Mutating a nanobody against a DUF1905 protein

The target, a DUF1905 domain-containing protein from Chloroflexota (possibly just one domain of it): MSTTVEKTFVATVQIEGSFIFVALPFSPRQIWGARPRYRVAGTINGIPVSGTLGALQQDYFLRLSKAWLRDSGIEPGTHVTVQLTVISSDT

The starting nanobody: QVQLVESGGGVVQPGRSLRLSCAASGSSYPILVMGWYRQAPGKQRELVASIIVISGSTNYADSVKGRFTISRDNSKNTMYLQMNSLKPEDTAVYYCYAYAIPRANFDTDDADIYWGQGTQVTVSS

Structure prediction before any mutation:
């Protein structure tokens, strides 16, 4: 069983100190409904990613690891295409 | 864990087609993304195509757009790569992968990448 709602958006890979992330340009609540947390999966430039969205004052972001960034070959600060959907907590 | 078996590689002339298959088996876990990477001798592995299992959305490297098509059989855990209009530059070992949550990570939902053994595609006259 899966949700079919997927969001595709352009973002930049940002680095602030040791914190590597992409920010969501929309409210997850408006797309996927209210949830205690947003567990997501998808791709960045076709490269697989997953994680739980972090939140700060209504802004949401997906944190990335240094290893992921190194292996991706993506230059920080460049535009990337992000495709994300929520994954069921029951699956 | 997840086991991947590739097939369909071979030697073909430029302009011809091949269809790669990747069958996934083993433990029943959420497979989140499946896809193909390729590696030519002396080069780094590069993404060719991916498919997000939940949505069916696809991604392609610019070098293969319009020529390659990734698809998945809903009744089987099998993924395909249809490779049309093959060029010598497509010569490589093609690896299928699955990005999936292993049983040990169900509590954290941390996904891992599982790789096939690779299948050789050679495009030459």
């Amino acid at each position: 069983m899966s949700t079919t709602v997927e969001k595709t958006f352009v973002a930049t890979v940002q680095i602030e100190g040791s914190f590597i992330f992409v920010a969501l340009p929309f409210s997850p609540r408006q797309i996927w409904g209210a949830r205690p947390r947003y567990r997501v999966a998808g791709t960045i430039n076709g490269i697989p990613v997953s994680g739980t969205l972090g939140a700060l004052q209504q802004d949401y972001f997906l944190r990335l690891s240094k290893a992921w960034l190194r292996d991706s070959g993506i230059e920080p600060g460049t535009h990337v295409t992000v495709q994300l959907t929520v994954i069921s907590s029951d699956t | 864990q997840v086991q991947l078996v590739e097939s369909g590689g071979g030697v073909v002339q430029p302009g011809r087609s091949l269809r790669l298959s990747c069958a996934a088996s083993g433990s029943s876990y959420p497979i989140l993304v499946m896809g193909w990477y390729r590696q030519a001798p002396g080069k780094q592995r590069e993404l060719v195509a991916s498919i997000i299992v939940i949505s069916g959305s696809t991604n392609y490297a610019d070098s293969v757009k319009g020529r390659f098509t990734i698809s998945r059989d809903n009744s089987k855990n099998t993924m395909y790569l249809q490779m049309n209009s093959l060029k010598p530059e497509d010569t490589a070992v093609y690896y299928c992968y699955a990005y999936a949550i292993p049983r040990a990570n169900f509590d954290t939902d941390d996904a891992d990448i599982y790789w096939g053994q690779g299948t050789q595609v050679t495009v030459s006259s």

The site lies largely on the target's strands. Binder CDR1 meets target A41–T43, P48 and I87; CDR2 meets E6, G42, T43, G46, Q83, T85 and I87; and CDR3 meets R39 and P48–S50. Both chains are numbered sequentially, without an antibody scheme.

All structures, and all verdicts on whether binding rises, falls or holds, are computed rather than measured. Each round mutates the reference, meaning the best binder so far, and is compared with it.

Problem 1. Would dropping I54A with D107E from the panel mean missing a better binder?

Solution. No, predicted binding is about the same. In CDR2, I54 rests against target T85 and I87, whereas alanine only grazes S2, T4 and T85. CDR3 position 107 has no steady contact with either acid, and binder D109 gains contacts with target G51 and T52. Isoleucine's bulk looks dispensable, but the starting design remains the reference.

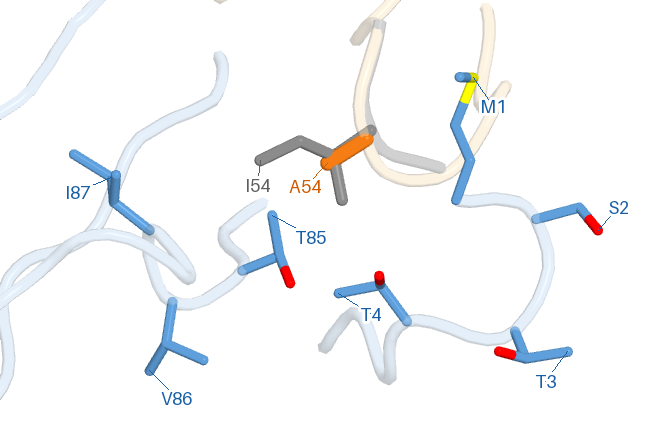
I54A near target T4, T85 and I87, with the old side chain gray, the new one orange and target residues blue. These views use one predicted model apiece and draw its polar contacts as dashes; some don't hold up in repeat predictions, and the text doesn't count them.

Problem 2. Rate Y99Q with D109E as a change to binding.

Solution. Very harmful, by prediction. In CDR3, Y99 lies across target P48, V49 and S50 and hydrogen-bonds to that serine, while D109 forms a salt bridge with target R39. The variant cannot be placed reliably. Glutamate keeps the charge, so the missing aromatic ring is the likelier cause.

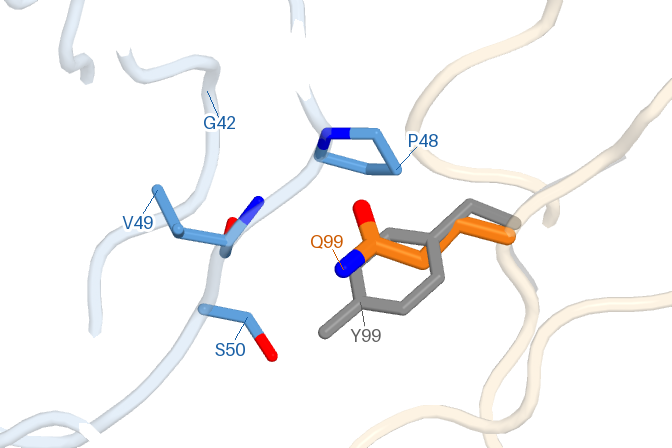
Y99Q beside target P48, V49 and S50.

Problem 3. If we make S57T and A111S, do we lose affinity?

Solution. Yes, predicted affinity falls sharply. S57 in CDR2 hydrogen-bonds to target E6, and A111 in CDR3 brushes target S50. Threonine's extra methyl might crowd the E6 contact, but with no dependable model of the complex, these small changes leave the loss unexplained.

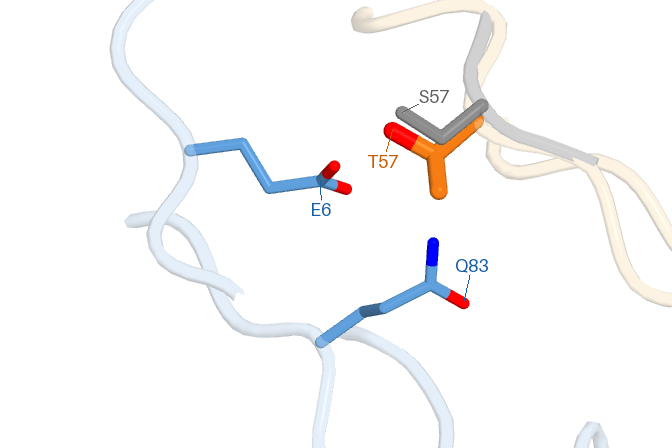
S57T, laid onto the earlier design's pose, near target E6 and Q83.

Problem 4. Would leaving out I52N with T58H cost us a better binder?

Solution. No, computed binding is far weaker. In CDR2, I52 nestles against target G42, T43 and Q83, while T58 only skims Q83. No convincing binding arrangement emerges. A polar amide may be poorly suited to the space isoleucine fills, though the larger histidine could contribute.

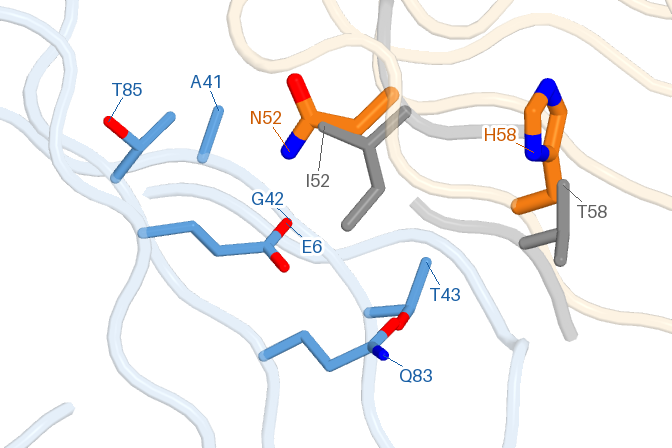
I52N and T58H near target G42, T43 and Q83.

Problem 5. How do I52L and I54T rate together?

Solution. Harmful, most likely: predicted binding declines. These isoleucines cover target G42, T43 and Q83, and T85 and I87, respectively, and the variant's placement is uncertain. Position 54 accepted alanine in round 1, which points toward position 52. Leucine is just as hydrophobic, so isoleucine's branching may matter there.

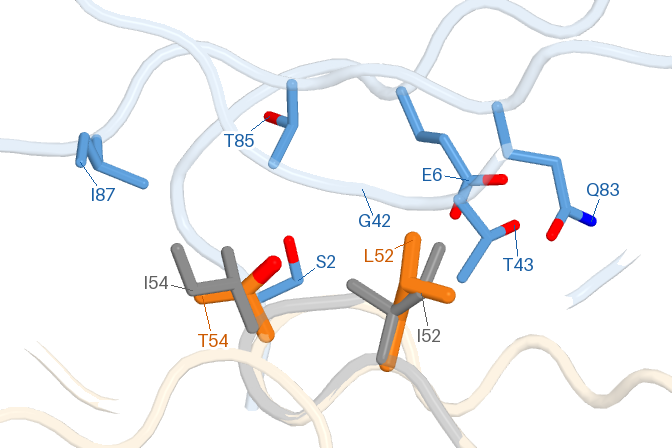
I52L and I54T near target G42, T43, Q83, T85 and I87.

Problem 6. Do L32V and Y99N cost affinity?

Solution. Yes, modelled affinity falls. L32 in CDR1 leans on the hydrophobic target residues A41 and I87, and valine has less reach. Asparagine offers no ring to replace Y99 over target P48–S50. Either could be responsible, since the new contacts cannot be modelled with confidence.

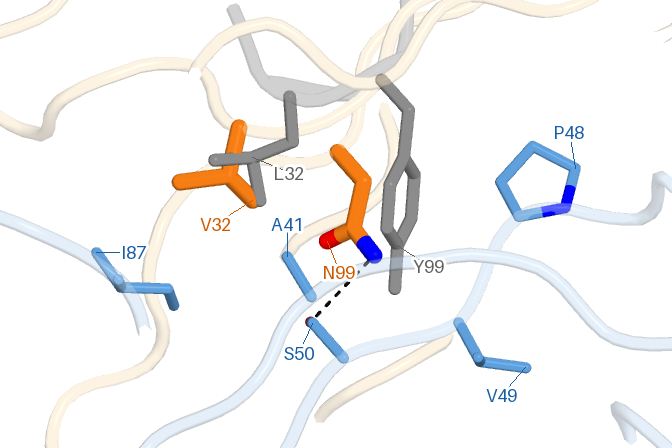
L32V and Y99N with target A41, I87 and P48–S50.

Problem 7. If we skip Y99R with D109A, do we miss a better binder?

Solution. No, predicted binding drops steeply. Arginine puts a flexible, charged chain where tyrosine covers target P48–S50, and alanine cannot form the salt bridge with target R39. The complex is unresolved, as with the earlier Y99 replacements, which suggests the ring is the common factor.

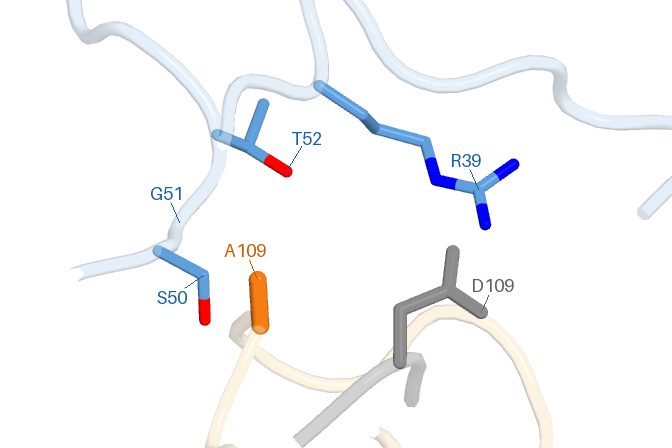
D109A, laid onto the earlier design's pose, near target R39 and S50–T52.

Problem 8. Rate the pair S50R and S55R.

Solution. Strongly harmful, the calculation says. In CDR2, binder S50 hydrogen-bonds to the backbone of target G46, and S55 to target E6. Arginine might seem a good partner for glutamate, but the variant finds no reliable fit. One or both arginines may be too large for these close contacts.

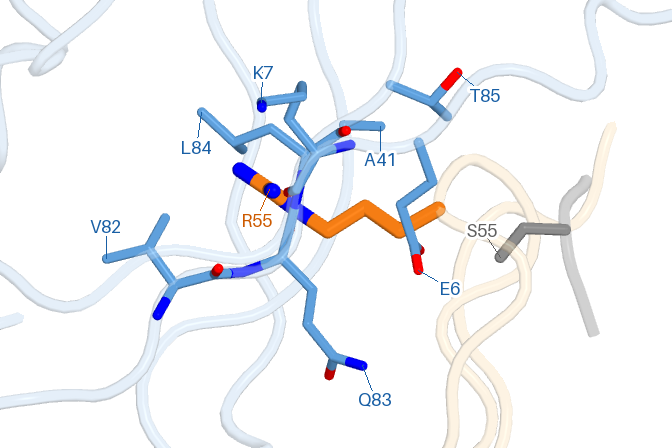
S55R, laid onto the earlier design's pose, near target E6, Q83 and T85.

Problem 9. If we make I54A and S57G, do we lose affinity?

Solution. No, we gain a great deal of predicted affinity. A54 lightly meets target T4, T85 and V86, and G57 gives up serine's hydrogen bond, only brushing target E6 and Q83. Meanwhile, binder S55 settles against target T85, and the T58 backbone hydrogen-bonds to target Q83.

The smaller residues may let CDR2 seat more snugly. I54A brought no gain in round 1, implicating glycine or the combination. Both mutations enter the reference.

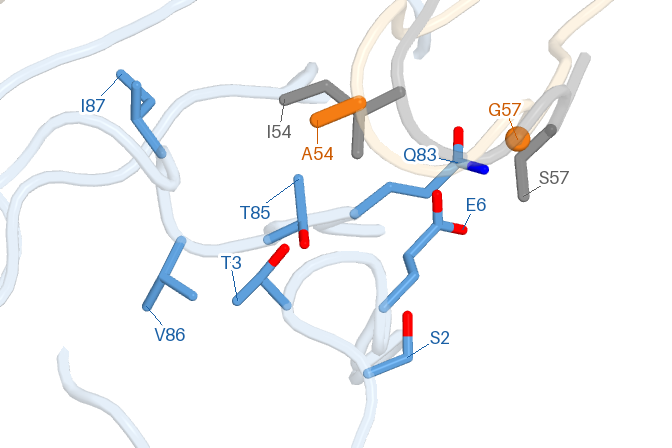
I54A and S57G near target E6, Q83, T85 and I87.

Problem 10. Would dropping G57S with Y99F mean missing a better binder?

Solution. No, expected binding declines. Restored S57 hydrogen-bonds to target E6, but the contacts that binder S55 and T58 just gained disappear, despite new hydrogen bonds from binder N59 to target T43 and Q83. F99 still covers target P48–S50 but, lacking the hydroxyl, loses the hydrogen bonds to S50. The ring seems to preserve the pose, while either mutation could explain the decline.

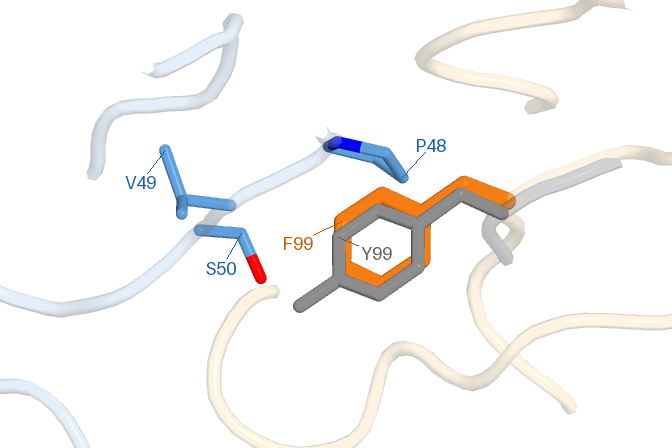
Y99F beside target P48, V49 and S50.

Problem 11. Rate T58A with P102D as a change to binding.

Solution. Harmful, according to the model. A58 loses threonine's backbone hydrogen bond to target Q83 and only skims that residue. CDR3 position 102 has no steady contact before or after. Replacing proline could loosen the loop, but the contacts do not establish a cause.

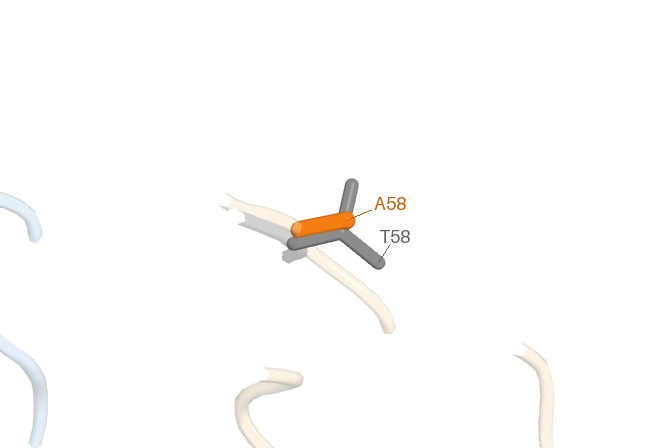
T58A, with no target residue close enough to be drawn.

Problem 12. Do we lose affinity with V33S and Y97P?

Solution. Yes, the predicted loss is large. V33 in CDR1 sits against target G42 and P48, and Y97 at the base of CDR3 also contacts P48. The variant has no trustworthy pose. Both mutations plausibly strip nonpolar cover from P48, and proline may also distort the binder's strand.

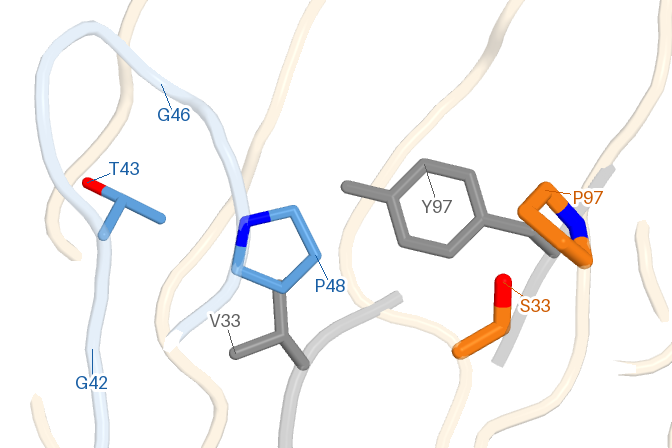
V33S and Y97P, laid onto the earlier design's pose, near target G42 and P48.

Problem 13. Would leaving out P30L with I113M cost us a better binder?

Solution. Yes, this pair is predicted to bind better. In CDR1, P30 has no steady contact, while leucine grazes target S88 and T91. In CDR3, I113 hardly reaches target P48, while the longer methionine rests against it. Binder F106 also gains contacts with target R39, I87 and S88. Broader nonpolar contact may explain the gain, though neither mutation is tested alone. Both join the reference.

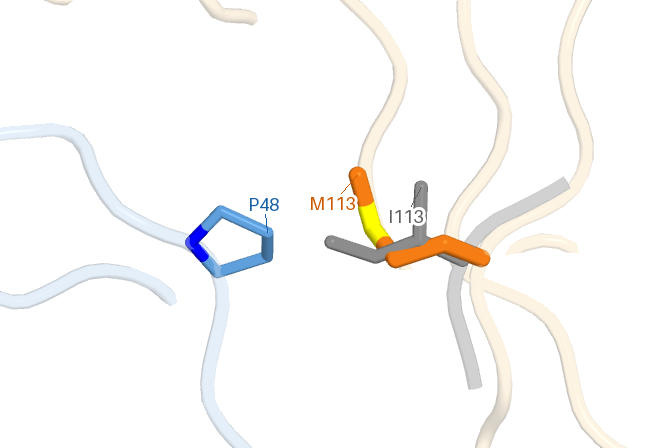
I113M beside target P48.

Problem 14. How do A54L and D109N rate together?

Solution. Neutral, most likely, for predicted binding. Leucine turns alanine's light touches into firmer contact with target T85 and T91. D109, by now only brushing target R39, loses steady contact as asparagine. Binder V33 gains target T43, but binder S55 loses its contact with T85, and D107 its salt bridge with target R37. Gains and losses may cancel, and the reference stands.

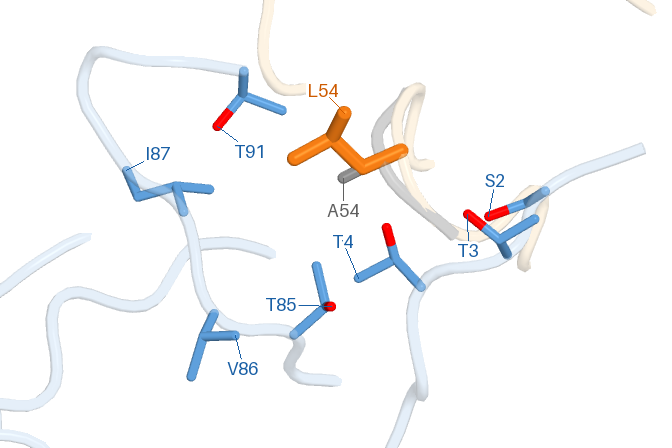
A54L near target T4, T85 and T91.

Problem 15. If we make T58K and D109T, do we lose affinity?

Solution. No, computed affinity is about unchanged, as is our choice of reference. K58 loses the backbone hydrogen bond to target Q83, while the T109 backbone gains one to target R39. Losing the Q83 bond is tolerable here, so it may not explain round 11. Position 109 again appears not to need its charge.

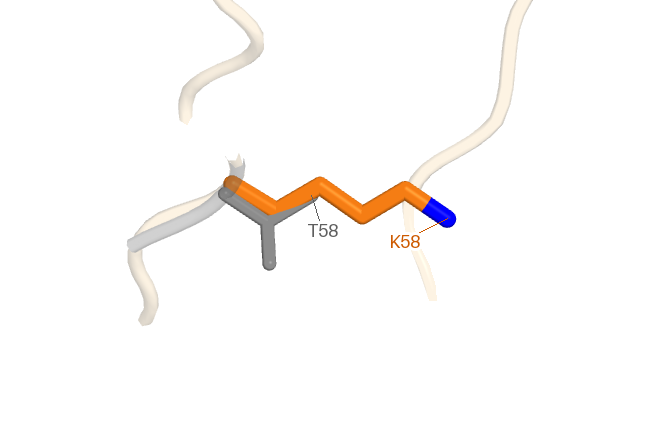
T58K, with no target residue near enough to be shown.

Problem 16. If we skip A54G with S55T, do we miss a better binder?

Solution. No, predicted binding is much the same. G54 retains only a light touch on target T4. T55 keeps serine's hydrogen bond to target E6 and its contact with T85, and adds T4, while binder I52 loses target T43. A small hydroxyl side chain seems sufficient at 55. Neither mutation is carried forward.

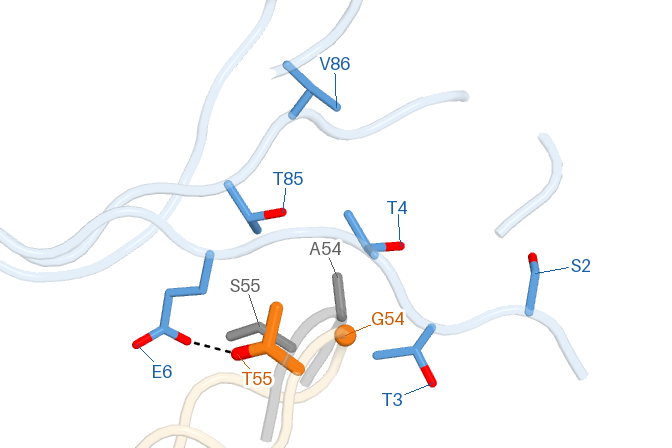
A54G and S55T near target T4, E6 and T85.

Problem 17. Rate L32F with Y97R as a change to binding.

Solution. Very harmful, by prediction. F32 keeps leucine's contacts with target A41 and I87, and binder V33 gains target T43, but R97 only grazes the target P48 that tyrosine covers. Trading a ring for a charge beside this proline is the likelier cause, although phenylalanine's bulk may contribute.

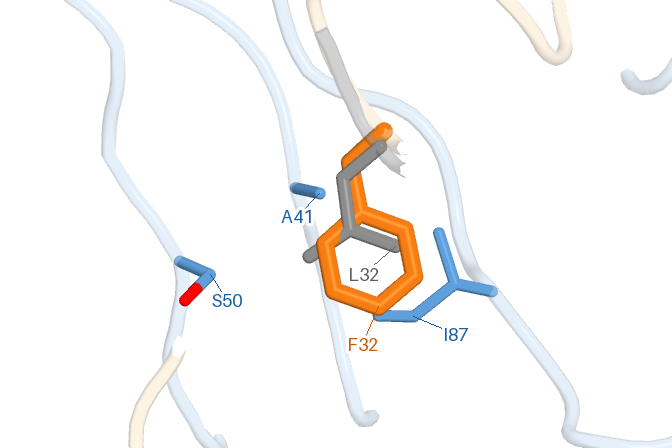
L32F near target A41, S50 and I87.

The best design overall is the round 13 reference, carrying P30L, I54A, S57G and I113M. Its interface is modelled confidently, and it is predicted to bind far better than the start.

Its sequence: QVQLVESGGGVVQPGRSLRLSCAASGSSYLILVMGWYRQAPGKQRELVASIIVASGGTNYADSVKGRFTISRDNSKNTMYLQMNSLKPEDTAVYYCYAYAIPRANFDTDDADMYWGQGTQVTVSS

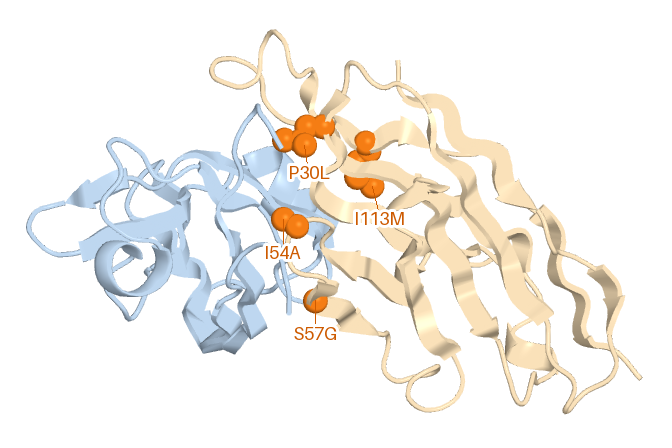
The final complex, with the target pale blue, the binder pale orange and side chains that differ from the start as orange spheres.

So what does this target want? The predictions favor nonpolar and aromatic cover around target P48, from binder V33, Y97, Y99 and M113, with Y99 also hydrogen-bonding to target S50. They favor keeping binder L32 against target A41 and I87, and I52 against target G42, T43 and Q83. In the final model, binder F106 extends the interface across target R39 and I87–S89, and D107 pairs with target R37.

Elsewhere in CDR2, the predictions favor small residues: serine at binder position 50 for the target G46 backbone, serine or threonine at 55 for target E6, and glycine at 57, whose backbone bonds to E6 in the final model. Binder positions 54 and 109 look tolerant.

Since every mutation comes paired, the cautions are inferences. The predictions argue against removing the rings at binder 97 and 99, replacing I52 even with leucine, making 33 polar, or putting arginines at 50 and 55.